Substitutions in a minibinder against very short patch repair endonuclease

The target, bacterial very short patch repair endonuclease: MADVHTSEVRSKNMRAIRTRDTAIERHLAALLTDLGLHYRLQDKTLPGRPDFILPEWRAIIFVHGCFWHGHHCHLFKLPATRTAFWQGKIDSNIARDRRHVEELTASGWRVLLVWECAMRGKTRLEQRAISSRLEEWICAAVGNGEIDECGIRQL

The starting binder: KEEEIRRLIKKIRKKAVKYLEKVKGNKELRKKFREMFVKLLAKLKEAIKKGDVELYIKALKEFIESI

This is the structural model for those sequences.
Amino acid sequence: MADVHTSEVRSKNMRAIRTRDTAIERHLAALLTDLGLHYRLQDKTLPGRPDFILPEWRAIIFVHGCFWHGHHCHLFKLPATRTAFWQGKIDSNIARDRRHVEELTASGWRVLLVWECAMRGKTRLEQRAISSRLEEWICAAVGNGEIDECGIRQL
Amino acid sequence: KEEEIRRLIKKIRKKAVKYLEKVKGNKELRKKFREMFVKLLAKLKEAIKKGDVELYIKALKEFIESI
Repeated sequence: MADVHTSEVRSKNMRAIRTRDTAIERHLAALLTDLGLHYRLQDKTLPGRPDFILPEWRAIIFVHGCFWHGHHCHLFKLPATRTAFWQGKIDSNIARDRRHVEELTASGWRVLLVWECAMRGKTRLEQRAISSRLEEWICAAVGNGEIDECGIRQL
Repeated sequence: KEEEIRRLIKKIRKKAVKYLEKVKGNKELRKKFREMFVKLLAKLKEAIKKGDVELYIKALKEFIESI
């Protein structure tokens, strides 16, 4: 049986993950504001509750934690305990993320995924580089994209 | 055809960034650019729905000429 101590540790770990994602979201919001781009936050009416919606550009941005969303980079490490459980949870998230992108694309949205490793830690891109990639993609890219520690790629 | 599309998309990115920098501070011209770009996106979606690669390429070329 899981005891109260084990449940409390899990809850603390989940809060830490959300706190890191929130900091990245705030940083991205500041970059968009500095670029003079208008956005809405966390639209509940859209598949996946996108973190940022730029309706004037038909653009949606998701901020993805690399562990939680299964991005294979240096930030992705499956826990040694309950490994099968965590792999299953991450696989489910990946499948759900893919479905949301497909639904949004079918509705005429362009989707950008911004990975944690691009914005936090040793491998983070320079702020000017992230800002430049955001503006170029939002204002000039015709397809879906992603930004990670290696830069921007077309999906 | 895929190589031509990739080349045109890359050209759009370069020209669009240059145009937006040139009209920085002009809200009317930036709005007109945005409207043209969103119309391009709609034309590309239509071309994909029809499976019409030539319409897709035509839309890209016309947008390039407009900026």

All structures and binding changes described here are computational predictions, not experimental observations.

1. K45->H changes a lysine on the binder's second helix that hydrogen-bonds to the target's A106 backbone and rests against its G108. Predicted binding is improved, and this becomes the best design so far. H45 lies against target R58, while binder R34 gains a salt bridge to target E135. The benefit may come partly from this resettling of the helix.

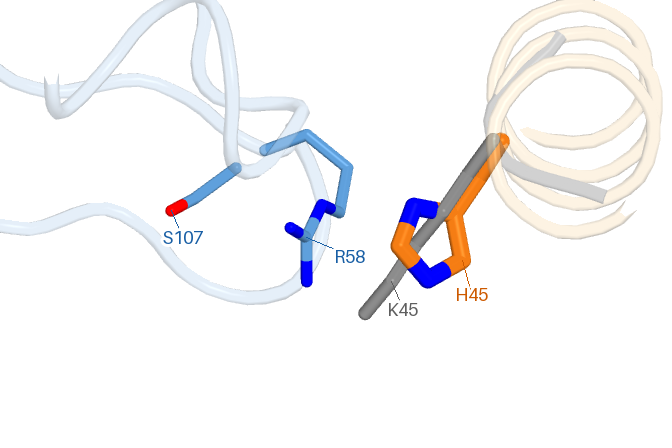
K45->H near target R58 and S107, with the old binder overlaid on the new pose, the old side chain gray, the new one orange and target residues blue. The close-ups each come from a single predicted structure, whose polar contacts are dashed; the description keeps to bonds found in a majority of the models.

2. R13->K/R34->I/F37->W alters both arginines that pair with target glutamates, E136 and E135 respectively, and the phenylalanine seated against target W57 and C139 through V142. The combination is predicted to be strongly deleterious. The model cannot place the binder reliably, so contacts offer no explanation, though lost charge pairing and an oversized ring are plausible causes.

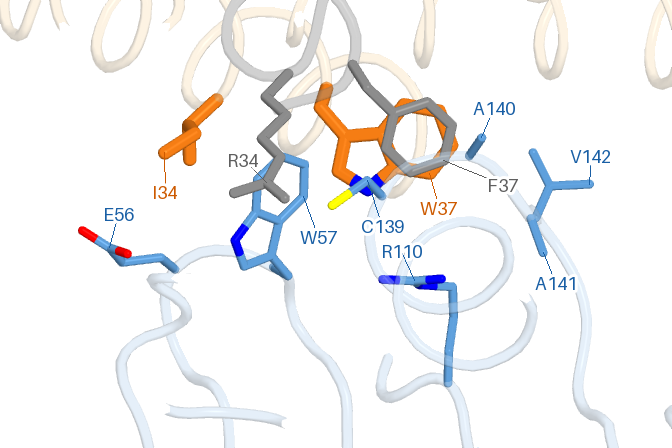
F37->W and R34->I with target E56, W57, R110 and C139 through V142.

3. In L20->M/L41->K/L60->M, L41 contacts the target's W57 and R110, while the other two leucines only graze the target. Predicted affinity decreases sharply. K41 finds hydrogen bonds to the target backbone at C139 and A141, but brings a positive charge close to R110, probably a poor exchange for a hydrophobic side chain.

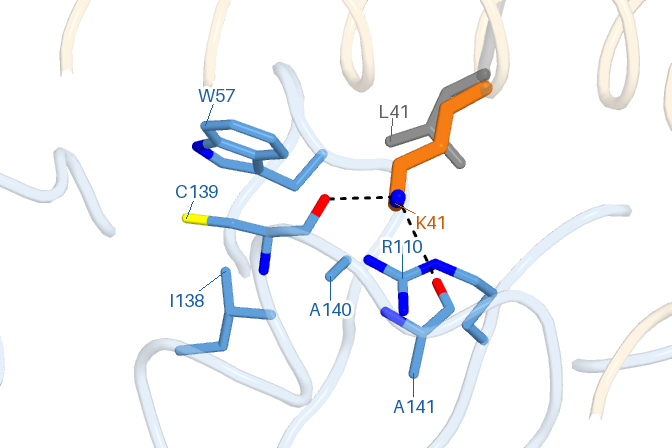
L41->K with target W57, R110 and I138 through A141.

4. I9->V/V38->H/L41->I changes residues that touch, in order, the target's V142, its E56 and W57, and its W57 and R110. Predicted binding is greatly reduced. V9 keeps V142 and I41 lies against R58 and R110, but H38 lets go of W57. That lost nonpolar contact is a likely contributor, though it is not tested alone.

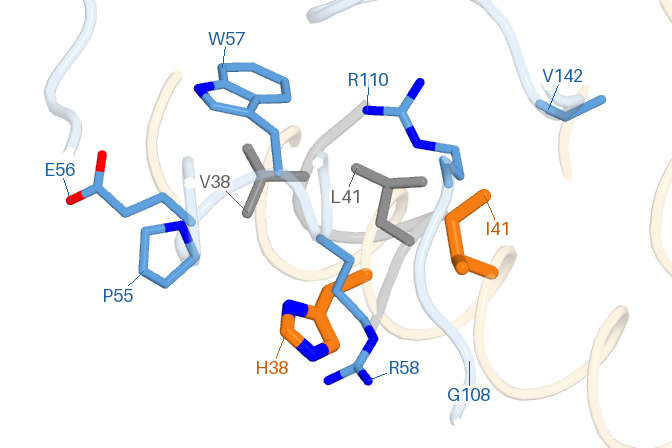
L41->I and V38->H with target P55 through R58, R110 and V142.

5. I9->Y replaces a first-helix isoleucine that leans on target V142. The substitution is computed to be unfavorable. The tyrosine keeps V142 and also reaches the target's G143 and Q154, so the contacts do not explain the loss. A smaller aliphatic side chain may simply fit better.

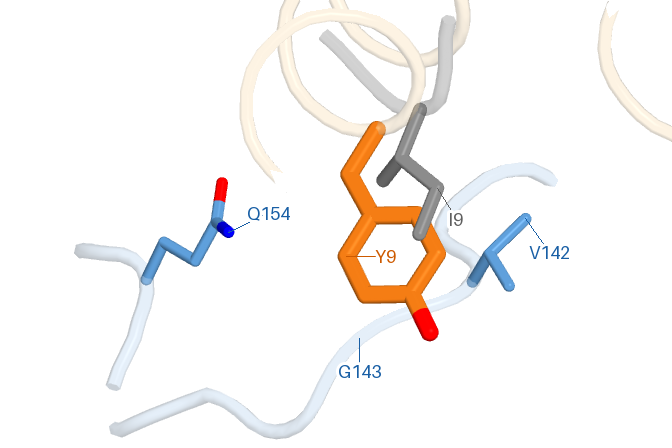
I9->Y with target V142, G143 and Q154.

6. R6->Q/L20->F/R34->K involves an arginine with no lasting partner, a leucine at the fringe of the interface, and the arginine paired with target E135. Predicted binding is essentially unchanged, and the variant is set aside. K34 preserves the salt bridge, suggesting that lysine can stand in for arginine. Q6 hydrogen-bonds to target Q154 and F20 meets target E136 and C139, without net benefit.

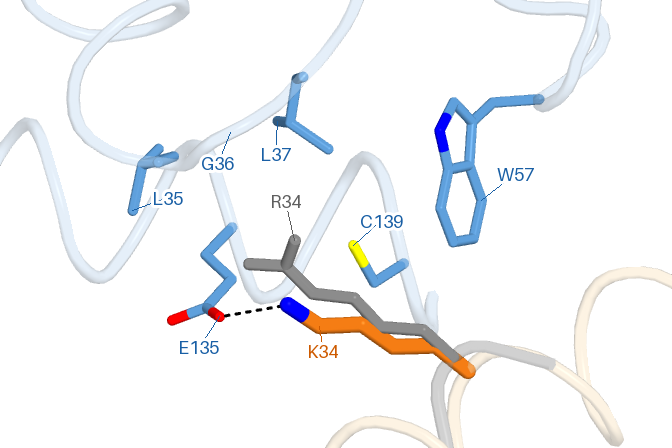
R34->K with target L35, W57, E135 and C139.

7. A16->V/L20->I/F37->Y changes the alanine against target A140, the peripheral L20, and the phenylalanine bridging target W57 and C139 through V142. This is predicted to be very harmful, and no dependable docking emerges. The added hydroxyl may lack room, or valine may crowd A140, but there are no contacts to judge by.

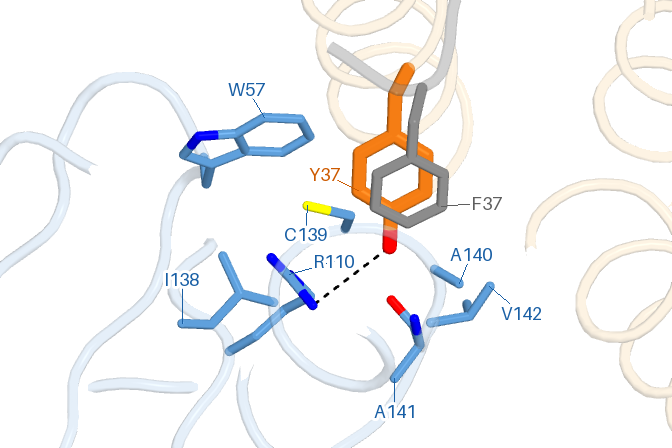
F37->Y with target W57, R110 and I138 through V142.

8. In I12->L/F37->L/I48->L, I12 brushes target A140, F37 spans the patch from target W57 to V142, and I48 has no regular partner. Predicted affinity falls steeply. L37 still reaches W57 and C139 but gives up A140 through V142. Hydrophobicity alone seems insufficient without the ring's breadth.

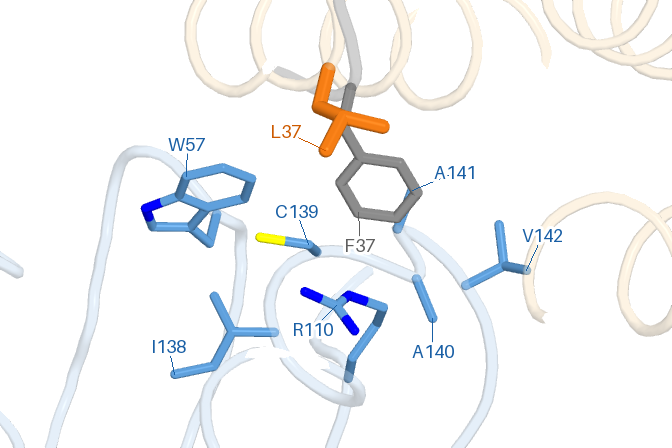
F37->L with target W57, R110 and I138 through V142.

9. R30->I/R34->I/F37->E removes both arginines that pair with target E135, together with the central phenylalanine. The result is computed to be highly unfavorable. The binding mode is too uncertain to read, but losing the salt bridges and putting a carboxylate on a largely nonpolar patch would both be expected to cost binding.

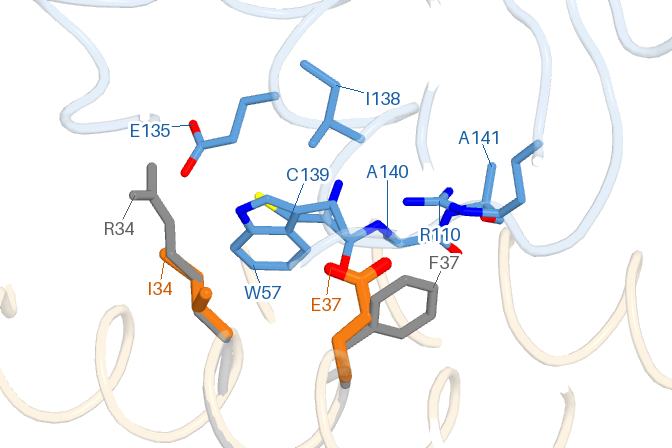
F37->E and R34->I overlaid on the earlier design's pose, with target W57, R110, E135 and I138 through A141.

10. L20->M/R30->K/V38->L alters the fringe leucine, an arginine paired with target E135, and the valine against target E56 and W57. The set is predicted to be neutral and is not kept. L38 retains both neighbors, consistent with a preference for aliphatic side chains here. Neither K30 nor R34 now pairs with E135, so those salt bridges appear dispensable.

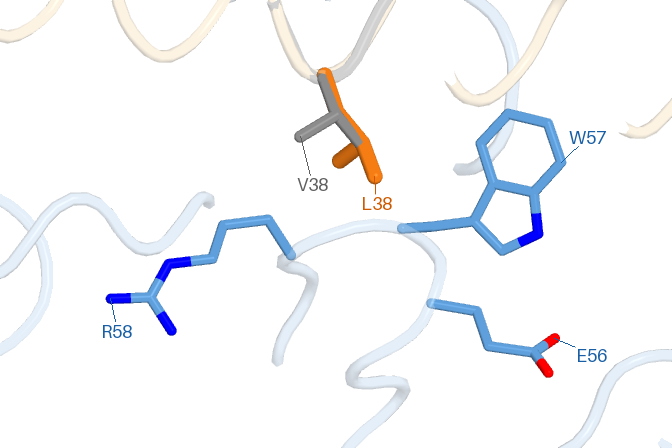
V38->L with target E56, W57 and R58, the old binder overlaid on the new pose.

11. In K14->I/F33->Y/R34->K, K14 makes no persistent contact, F33 skims the target's C139 and A140, and R34 touches its W57 and pairs with its E135. Predicted affinity increases, making this the best design so far. Y33 lies against W57 and hydrogen-bonds to the C139 backbone, K34 pairs with target E56, and I14 stays clear of the target. Since R34->K was part of a neutral variant, the tyrosine is the likelier source of the gain, though the two may cooperate.

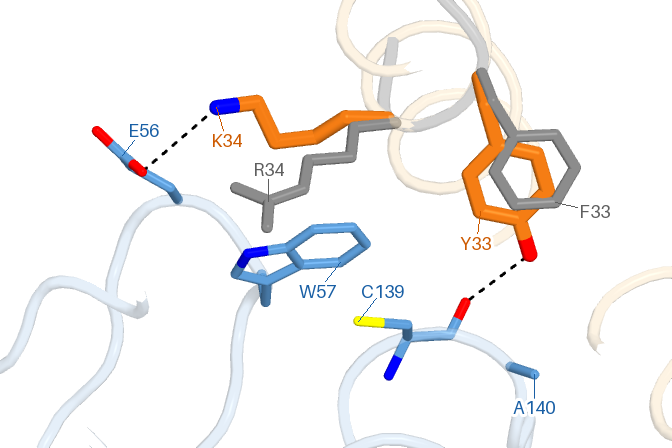
R34->K and F33->Y with target E56, W57, C139 and A140, the old binder overlaid on the new pose.

12. K10->D/I12->V/L41->I changes a lysine outside the interface, an isoleucine grazing target A140, and the leucine now against target R110 and V142. The combination is predicted to be beneficial, and all three substitutions join the best design so far. I41 adds target R58 and H45 gains a hydrogen bond to the target's G108 backbone, while D10 and V12 contribute little contact. The branched isoleucine may seat the helix better, although its presence in variant 4 shows that it is no guarantee.

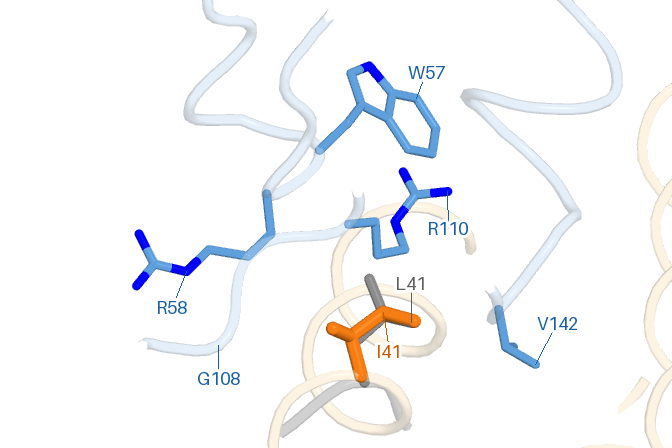
L41->I with target W57, R58, G108, R110 and V142.

13. L20->I/F37->N/L44->I alters a leucine brushing target C139, the ring that now also reaches target R110, and a leucine against target V142. Predicted binding is severely reduced. I44 keeps V142 and I20 settles against C139 and A140, but N37 retains only W57. A small polar side chain probably leaves the center of the interface unfilled.

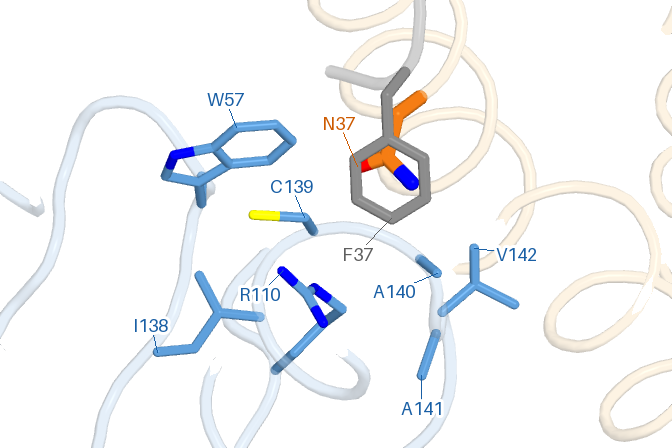
F37->N with target W57, R110 and I138 through V142.

14. R13->N/Y33->L/F37->W replaces the arginine paired with target E136, the tyrosine bonded to target C139, and the central phenylalanine. This is predicted to be strongly deleterious. W37 keeps all of the phenylalanine's neighbors, but N13 loses the salt bridge, L33 disengages, and H45 loses its bond to target A106. The missing polar anchors could account for the drop, so tryptophan's own effect remains unclear.

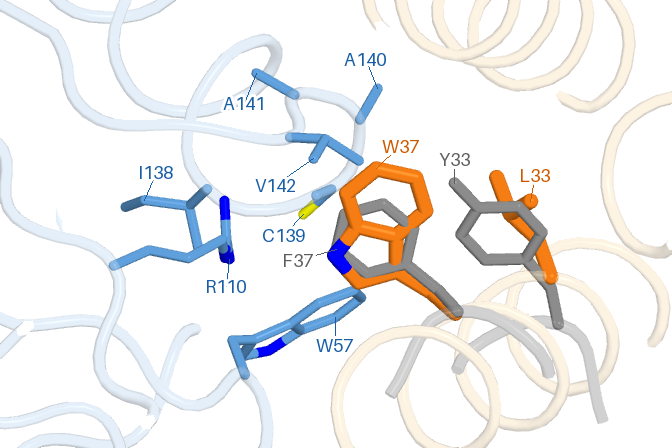
F37->W and Y33->L with target W57, R110 and I138 through V142.

15. In R6->M/R30->P/K34->E, the two arginines have little or no contact, while K34 pairs with target E56 and rests on target W57. Predicted affinity decreases greatly. The binder shifts to another pose, with E34 only skirting the target's P55 and E56. Repulsion from E56 is a likely cause, and proline may also disturb the second helix.

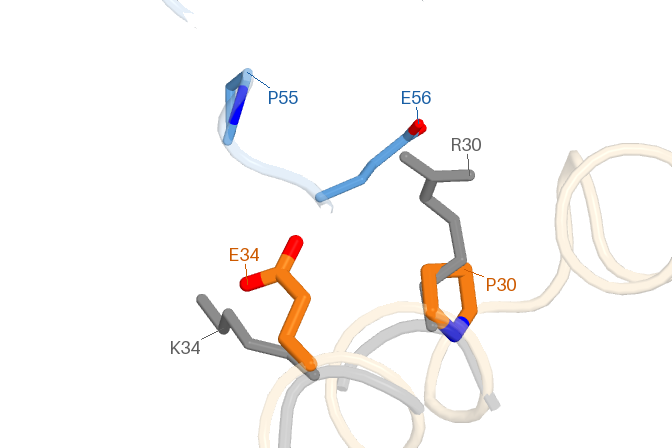
K34->E and R30->P with target P55 and E56, the old binder overlaid on the new pose.

16. R30->E/F37->V/L44->W changes an arginine glancing off target E135, the central ring, and the leucine on target V142. The variant is computed to be very unfavorable. V37 holds only W57, and although W44 spreads across the target's T105, R110, V142 and G143, binder I9 and I41 both lose V142. Added bulk nearby apparently cannot make up for a hollow center.

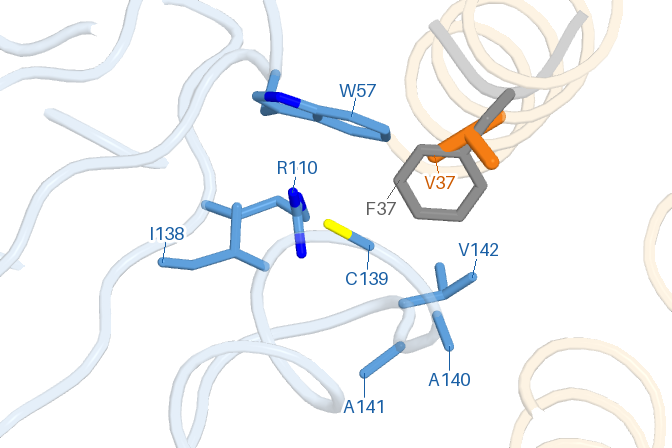
F37->V with target W57, R110 and I138 through V142.

17. L20->S/R30->I/K34->Y alters two residues at the margins, near target C139 and E135, and the lysine paired with target E56. The set is predicted to be highly harmful. With no trustworthy placement of the binder the cause is uncertain, but every variant lacking a positive charge at position 34 has fared badly.

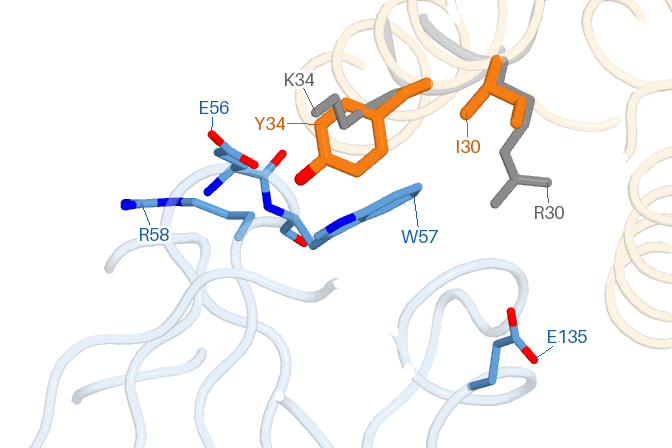
K34->Y and R30->I overlaid on the earlier design's pose, with target E56, W57, R58 and E135.

The best design overall is variant 12, which carries K10->D/I12->V/K14->I/F33->Y/R34->K/L41->I/K45->H. Its interface is modelled with confidence, and its predicted binding is much stronger than that of the starting binder.

Its sequence: KEEEIRRLIDKVRIKAVKYLEKVKGNKELRKKYKEMFVKLIAKLHEAIKKGDVELYIKALKEFIESI

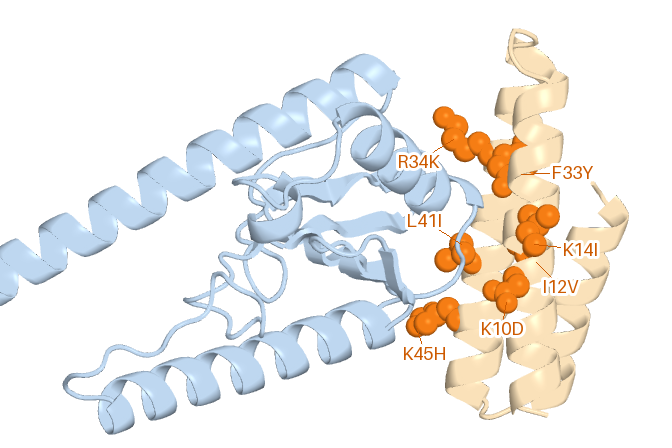
The final complex, with the target pale blue, the binder pale orange and the side chains that differ from the start as orange spheres.

The predictions favor a binder that covers the target's W57, R110 and C139 through V142 with a phenylalanine at position 37. Every replacement accompanied a large predicted loss, though none was made alone. Around that ring they favor moderate aliphatic side chains: I9 and L44 on target V142, V38 or leucine on target W57, and I41 against target R58, R110 and V142.

The favored polar anchors are R13 pairing with target E136, lysine or arginine at 34 pairing with target E56 or E135, Y33 bonding to the target's C139 backbone, and H45 bonding to its backbone at A106 and G108. Binder positions 6, 20 and 30 tolerate some change.

The predictions argue against a tyrosine at 9 and, less directly because the substitutions came in groups, against a small or polar residue at 37, a histidine at 38, a positive charge at 41 beside target R110, and a negative charge at 34 beside target E56. Extra contacts at the edges do not by themselves improve predicted binding.